Side-chain substitutions in a minibinder against a bacterial cupin domain

An arginine on a surface loop distinguishes the site studied here, on a bacterial cupin domain-containing protein. The binder is a 73-residue minibinder with two helices joined by a loop. All structures, and all gains, losses and unchanged results described below, come from computation rather than measurement.

Target sequence: MDNINDSNVPNILKKDGVKNSVFDKANQEITHIPDLIKEYPNNSSWSHTLIDTDSNSATLICQLPGEGNRMHYHPNWNEWWYIIDGEWEWDIEGEKKVVKKGDLVFMKKKRKHKITAIGNKPAIRIAVSRYDVEHVYNSSNY

Starting binder sequence: GLSPAERRRAEIDAQISALVARILPLARERDAIADRVYARGLTQLPPEEDAERDRVQARIQPLLDQVVELLRQ

Folding the sequences together gives this model.
Amino acid sequence: MDNINDSNVPNILKKDGVKNSVFDKANQEITHIPDLIKEYPNNSSWSHTLIDTDSNSATLICQLPGEGNRMHYHPNWNEWWYIIDGEWEWDIEGEKKVVKKGDLVFMKKKRKHKITAIGNKPAIRIAVSRYDVEHVYNSSNY
Amino acid sequence: GLSPAERRRAEIDAQISALVARILPLARERDAIADRVYARGLTQLPPEEDAERDRVQARIQPLLDQVVELLRQ
Repeated sequence: MDNINDSNVPNILKKDGVKNSVFDKANQEITHIPDLIKEYPNNSSWSHTLIDTDSNSATLICQLPGEGNRMHYHPNWNEWWYIIDGEWEWDIEGEKKVVKKGDLVFMKKKRKHKITAIGNKPAIRIAVSRYDVEHVYNSSNY
Repeated sequence: GLSPAERRRAEIDAQISALVARILPLARERDAIADRVYARGLTQLPPEEDAERDRVQARIQPLLDQVVELLRQ
């Protein structure tokens, strides 16, 4: 019996989210994000961990149109995003919104949300939390 | 007007937008399959629903590949 939680993130990434993730280049003193984005081809979704500490987590994420994350929630930590480019349809417990370049998006823990990249170019965001967030995809009793 | 380069960019963007308009309904169909299963309290997709989702993704992938090719131009 397989659990559909973040403990299986690589398997889940095959079905939604991102195709490639870079974890081992985090915690640089200075990162110029536009240059970092240019290092990635426009041919797949990706993530790049920017900050991974005991008190802060930040990830740069790119998803192509039609890609996104299935409905899920984060059990432990609040998350916020800054939208660097492109757009997503953001479904928060049934209420749909478009988030776009320049928006700051706050996702309270335990609130279910689903996102889909919807524009005519790759959607890029920085996602920030206290620690890396766990994704829970099934209903829970809480 | 537009320079020749600006006209070519606008043509590429319009082609991408048309492809995305075809992708998004399929992406919603793909995601709805998983949402229905997980709404029943299951923790993974049964084989038939997993295959159904994969069949929808197979219809998306050629369109997305075209988007990727246009983005490289």

Substitutions always refer to the binder. Each candidate is made from, and compared with, the working design, meaning the best sequence up to that point.

The first candidate is R30T/T43R/V68T. Arg30 on helix 1 hydrogen-bonds to the backbone of target Gly66, loop residue Thr43 grazes target Asp2 and Ile4, and Val68 on helix 2 rests against target Asn43. The combination is predicted to destabilize the complex greatly and is discarded. No reliable binding arrangement emerges. Threonine is probably too short to replace the arginine's hydrogen bond, but the three effects cannot be separated.

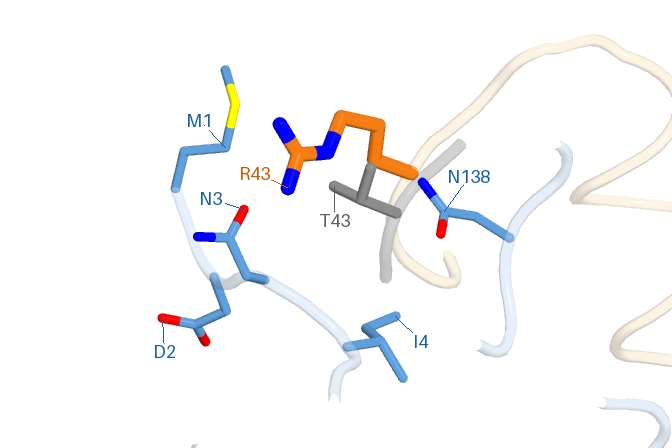
T43R, overlaid on the earlier design's pose near target Asp2 and Ile4, with the old side chain gray, the new one orange and target residues blue. These views use one predicted model apiece and draw its polar contacts as dashes; a bond that most other predictions lack is treated as absent in the text.

R53H/L71F alters helix 2, where Arg53 lies against target Lys15 and Leu71 against target Lys121 and Pro122. The pair is predicted to stabilize the complex and enters the working design. His53 keeps its contact, while Phe71 extends to target Asn42, Pro65 and Asn120. Binder Leu45 also meets target Lys15. Both a broader nonpolar surface and less positive charge beside the lysine may contribute.

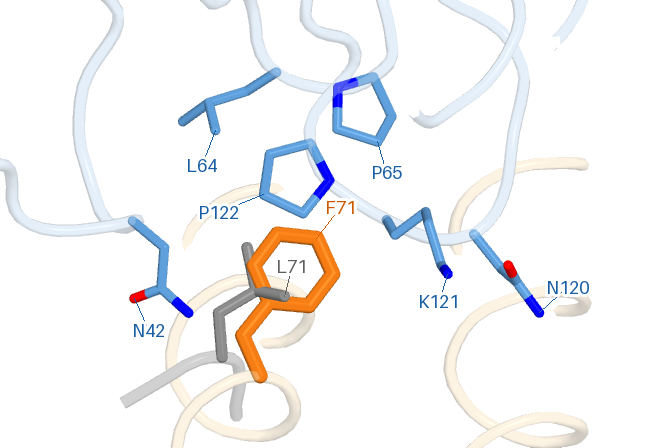
L71F with target Asn42, Pro65, Asn120, Lys121 and Pro122.

Y38L replaces a helix 1 tyrosine that contacts target Ile4, Val9, Ile12 and Arg70. Stabilization is predicted, and the substitution is retained. Leu38 sits against target Ile12 and Tyr137. A compact aliphatic side chain may fit this largely nonpolar patch more easily, although the contacts alone do not explain the gain.

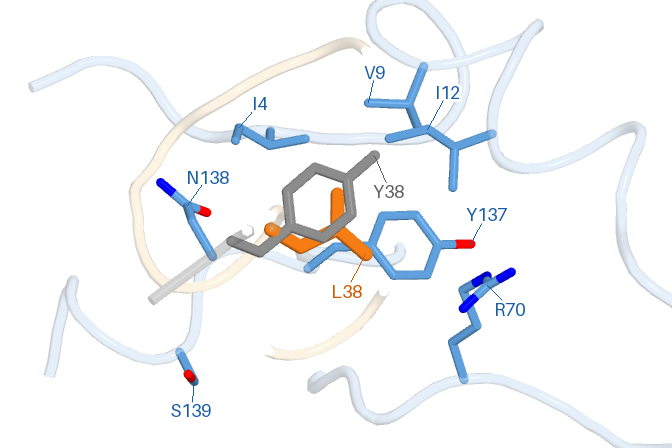
Y38L with target Ile4, Val9, Ile12, Arg70 and Tyr137.

In the binder loop, L45F replaces a leucine lying on target Ile12 and Lys15. Predicted stability is essentially unchanged, so leucine stays. Phe45 packs against target Asn11 and Ile12 and forms a backbone hydrogen bond with Asn11, apparently offsetting the lost lysine contact.

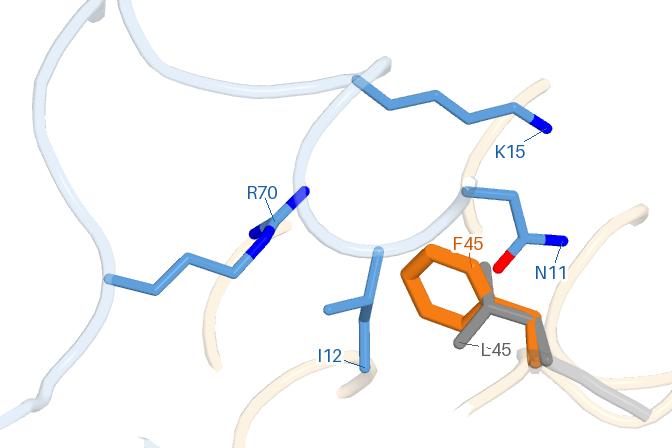
L45F with target Asn11, Ile12 and Lys15.

R72M lies at the end of helix 2, where the arginine only brushes target Asn43. It is predicted neither to stabilize nor to destabilize the complex and is not adopted. Methionine makes the same marginal contact, suggesting that this position contributes little.

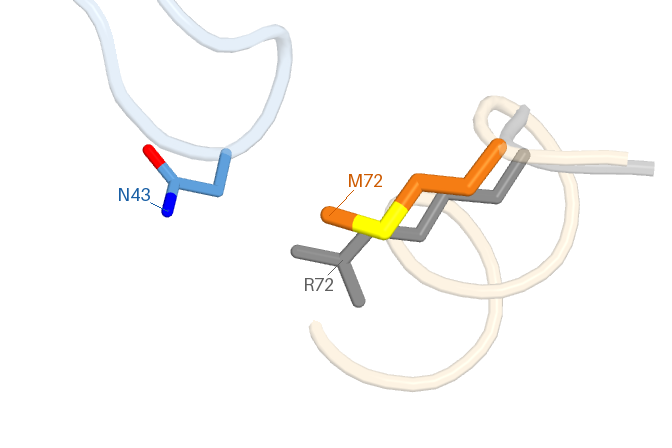
R72M beside target Asn43.

A34D/A39Q/L64K spans both helices. On helix 1, Ala34 grazes target Arg70 and Ala39 grazes target Ser139 and Ser140; on helix 2, binder Leu64 contacts the target's own Leu64. Together the substitutions are predicted to stabilize the complex, and all are carried forward. Asp34 packs on target Ile12 and forms a salt bridge with Arg70, despite the like charge of nearby target Asp16. Lys64 pairs with target Glu67, while Gln39 remains peripheral. Binder Asp31 and Leu38 also pack against target Arg70, and Phe71 loses target Asn120. Better charge complementarity is a plausible cause, though no substitution is tested alone.

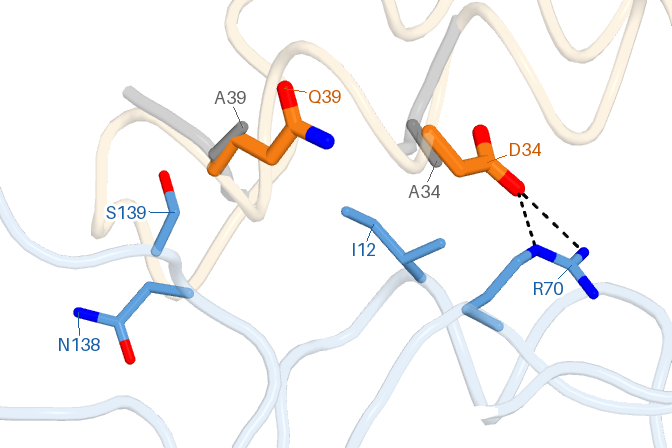
A34D and A39Q with target Ile12, Arg70, Asn138 and Ser139.

Next is D13E/I23V/H53D. On helix 1, Asp13 lightly touches target Asn120, as Ile23 does target Pro65 and Gly66, while His53 packs on target Lys15. Strong destabilization is predicted, and the candidate is dropped. Glu13 and Val23 remain marginal, but Asp53 holds no stable contact, despite being opposite in charge to the lysine. Binder Arg30 also loses its hydrogen bond to target Gly66, and Asp31 its packing on target Arg70. An aspartate may be poorly tolerated beside binder Asp50 and Asp54, though the other substitutions could share responsibility.

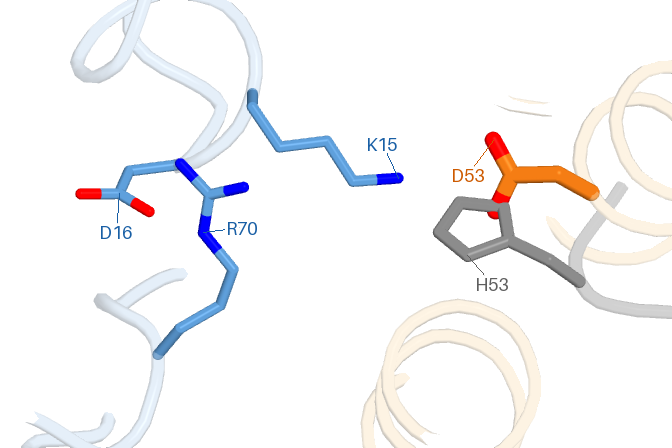
H53D with target Lys15, Asp16 and Arg70.

In V20W/D54Q, the helix 1 valine rests on target Pro65 and the helix 2 aspartate forms a salt bridge with target Lys15. This candidate is predicted to destabilize the complex markedly and is set aside. Trp20 contacts target Leu64, Pro65 and Asn120, Gln54 has no lasting partner, and the binder shifts. Binder Ile16 leaves target Asn120, while Asp31 and Asp35 gain salt bridges to target Lys15 and Arg70, respectively. The bulky indole may displace the helix, compounding the loss of the original charge pair.

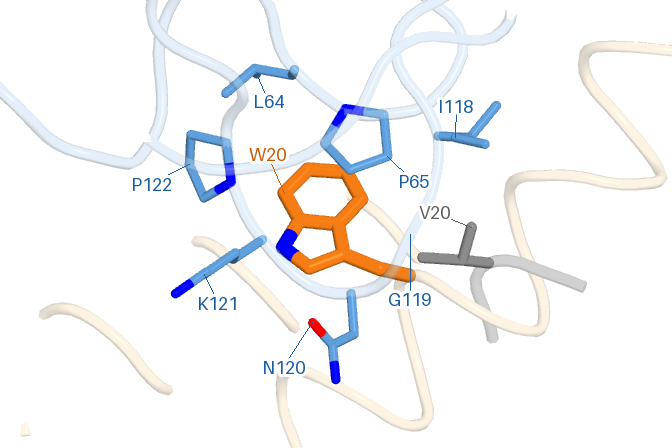
V20W with target Leu64, Pro65 and Asn120.

T43R is then examined alone, with the loop threonine now resting on target Asn8. The predicted effect is neutral, and threonine is kept. Arg43 only skims target Asp2 and Asn8, and binder Leu45 loses target Lys15. This tolerance suggests that R30T or V68T accounted for the first candidate's result, although the background has since changed.

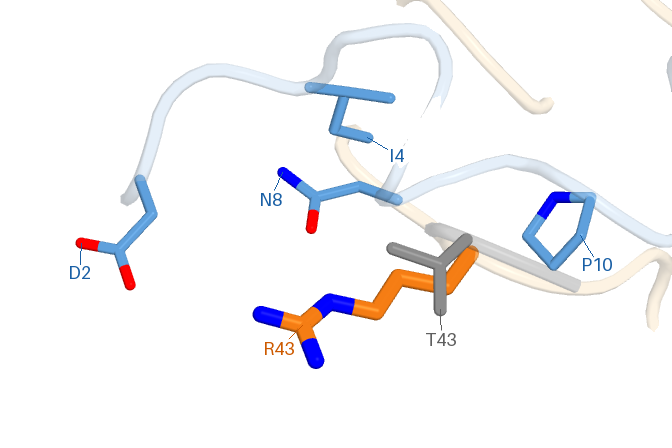
T43R with target Asp2, Ile4, Asn8 and Pro10.

R30H replaces an arginine that, in the working design, packs and forms a salt bridge with target Asp16, hydrogen-bonds to the target Gly66 backbone, and lies near the like-charged target Arg70. On its own it is predicted to destabilize the complex severely, so arginine stays. His30 scarcely reaches target Asp16 and Arg70. Binder Asp31 loses its packing on target Arg70, and Gln44 its contact with target Asn11. Histidine, shorter and mostly uncharged, seems unable to link the acid and the backbone as arginine does.

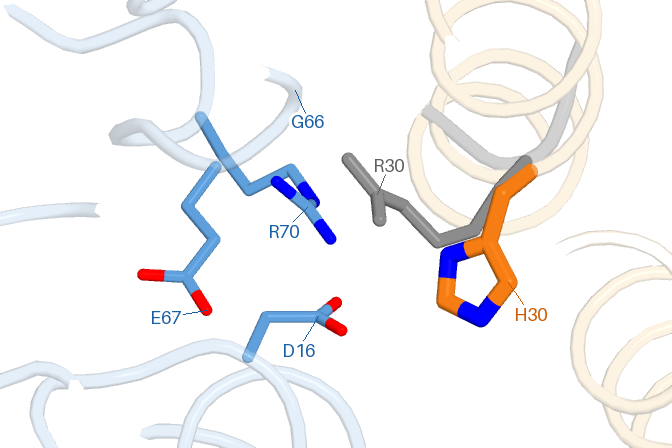
R30H with target Asp16, Gly66 and Arg70.

K64M substitutes the binder lysine paired with target Glu67. Predicted stability barely moves, and lysine is retained. Met64 packs on target Leu64, and binder Leu45 gains a backbone hydrogen bond with target Asn11. Nonpolar packing appears to serve about as well here as a salt bridge.

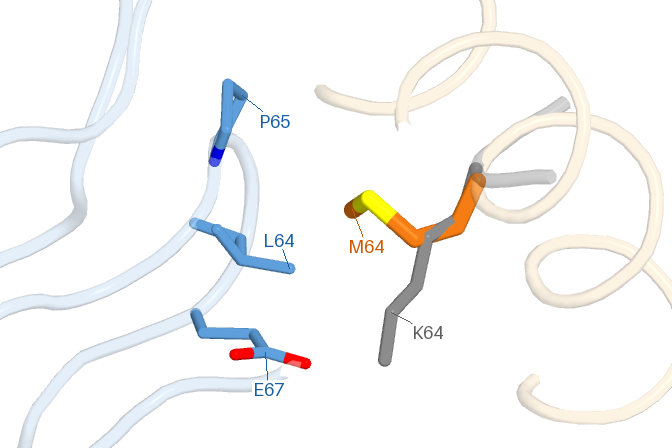
K64M with target Leu64, Pro65 and Glu67.

D34E lengthens the acid that contacts target Ile12 and pairs with target Arg70. No appreciable change is predicted, and the working design stands. Glu34 preserves the salt bridge but packs on target Leu13, as does binder Leu38, which leaves target Ile12 and Arg70. The charge probably matters more than the exact length.

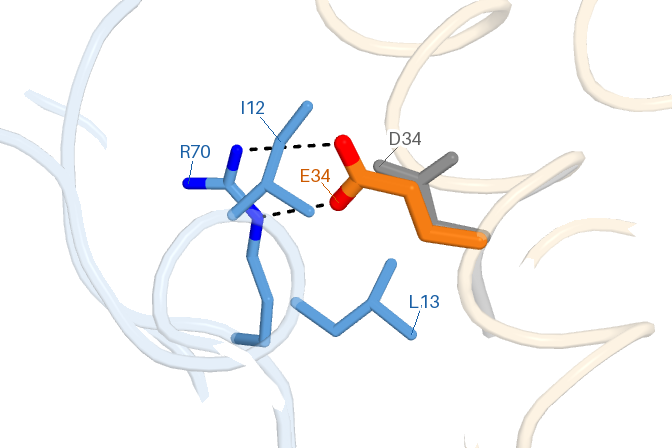
D34E with target Ile12, Leu13 and Arg70.

D34E/F71M combines that substitution with replacement of the phenylalanine lying on target Asn42, Pro65, Lys121 and Pro122. The pair is predicted to destabilize the complex and is not kept. Glu34 still pairs with target Arg70. Met71 retains the prolines and lysine but trades packing on Asn42 for a backbone hydrogen bond. Because D34E alone is neutral, F71M is the likelier cause, perhaps because a flexible chain covers this patch less well than a ring.

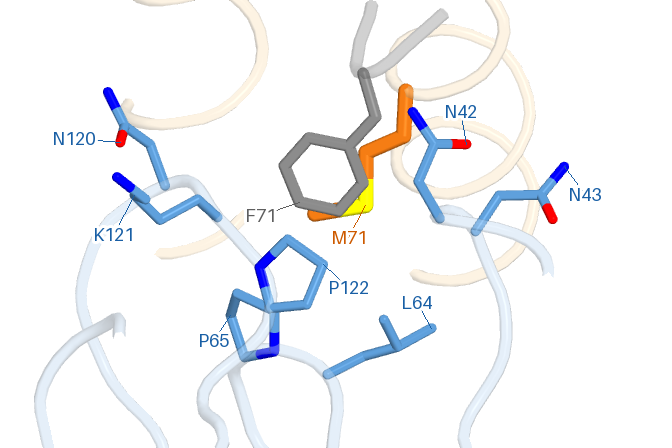
F71M with target Asn42, Pro65, Lys121 and Pro122.

L45H/F71W changes the same phenylalanine along with the loop leucine on target Ile12 and Lys15. The complex is predicted to be about as stable as before, and neither substitution is adopted. His45 keeps only Ile12. Trp71 preserves the phenylalanine's contacts, adds target Leu64 and Asn120, and hydrogen-bonds to the Asn120 backbone. A larger aromatic seems to be accommodated, though a gain there could mask a loss in the loop.

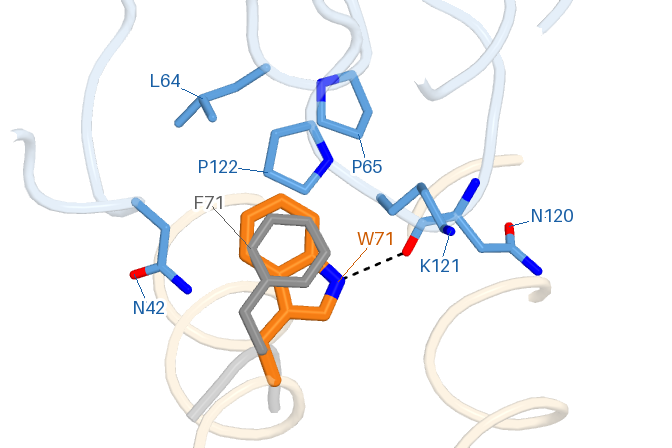
F71W with target Asn42, Leu64, Pro65, Asn120, Lys121 and Pro122.

I16N/A27N/F71E involves Ile16 and Ala27 of helix 1, which rest on target Asn120 and Gly66, respectively, and Phe71 on its proline-containing patch. A large destabilization is predicted, and the candidate is rejected. The binder finds no dependable placement, so new contacts cannot be assigned. Making these nonpolar contact residues polar probably weakens packing, but their individual shares are unknown.

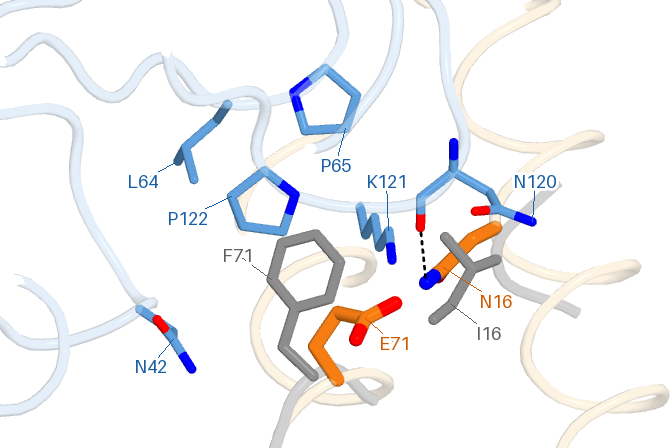
F71E and I16N with target Asn42, Pro65, Asn120, Lys121 and Pro122.

R30K/D50A/H53F replaces the arginine linking target Asp16 and Gly66, together with two helix 2 partners of target Lys15: the salt-bridging Asp50 and the packing His53. It is predicted to destabilize the complex and is not carried forward. Lys30 keeps the salt bridge but lacks the backbone hydrogen bond, Ala50 has no persistent contact, and Phe53 turns to target Ile12, which binder Asp34 and Leu38 no longer touch. The missing hydrogen bond and the reduced engagement of target Lys15 may both matter.

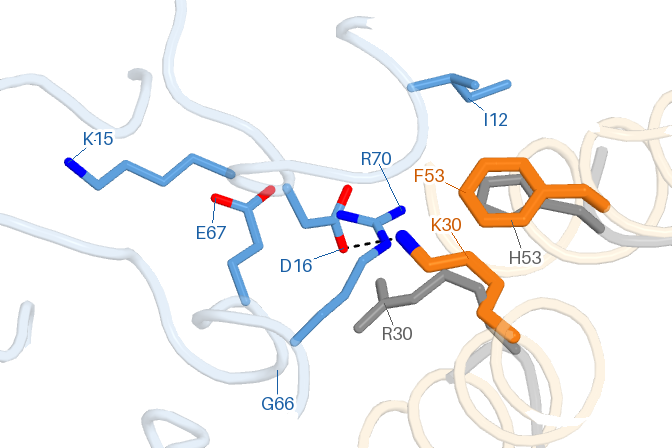
R30K and H53F with target Ile12, Lys15, Asp16, Gly66 and Arg70.

The best design overall carries A34D/Y38L/A39Q/R53H/L64K/L71F. Its interface is modelled with confidence, and its complex is predicted to be far more stable than the starting one.

Final binder sequence: GLSPAERRRAEIDAQISALVARILPLARERDAIDDRVLQRGLTQLPPEEDAEHDRVQARIQPLKDQVVELFRQ

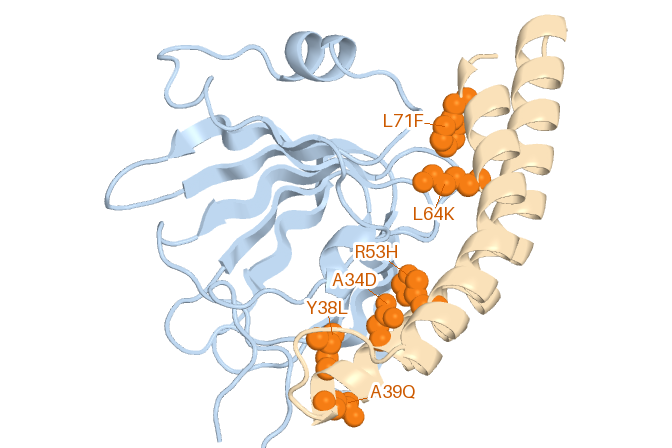
The final complex, with the target pale blue, the binder pale orange and side chains that differ from the start as orange spheres.

The predictions favor a binder that matches this target's charges while covering its nonpolar patches. The clearest preference is for arginine at binder position 30, reaching both target Asp16 and the Gly66 backbone. Acids at binder positions 31 and 34 meet target Arg70, with either aspartate or glutamate serving at 34. Target Lys15 is best served by binder Asp50, His53 and Asp54, although the evidence comes from combined substitutions. Leucine is preferred to tyrosine at binder position 38, against target Ile12 and Tyr137, and an aromatic ring suits position 71, over target Pro65, Lys121 and Pro122. Binder positions 43, 45, 64 and 72 tolerate the single substitutions tried. The predictions argue against shortening Arg30 and, less directly, against bulk at binder position 20, polar side chains at 16, 27 and 71, an acid at 53, and removal of the acids paired with target Lys15.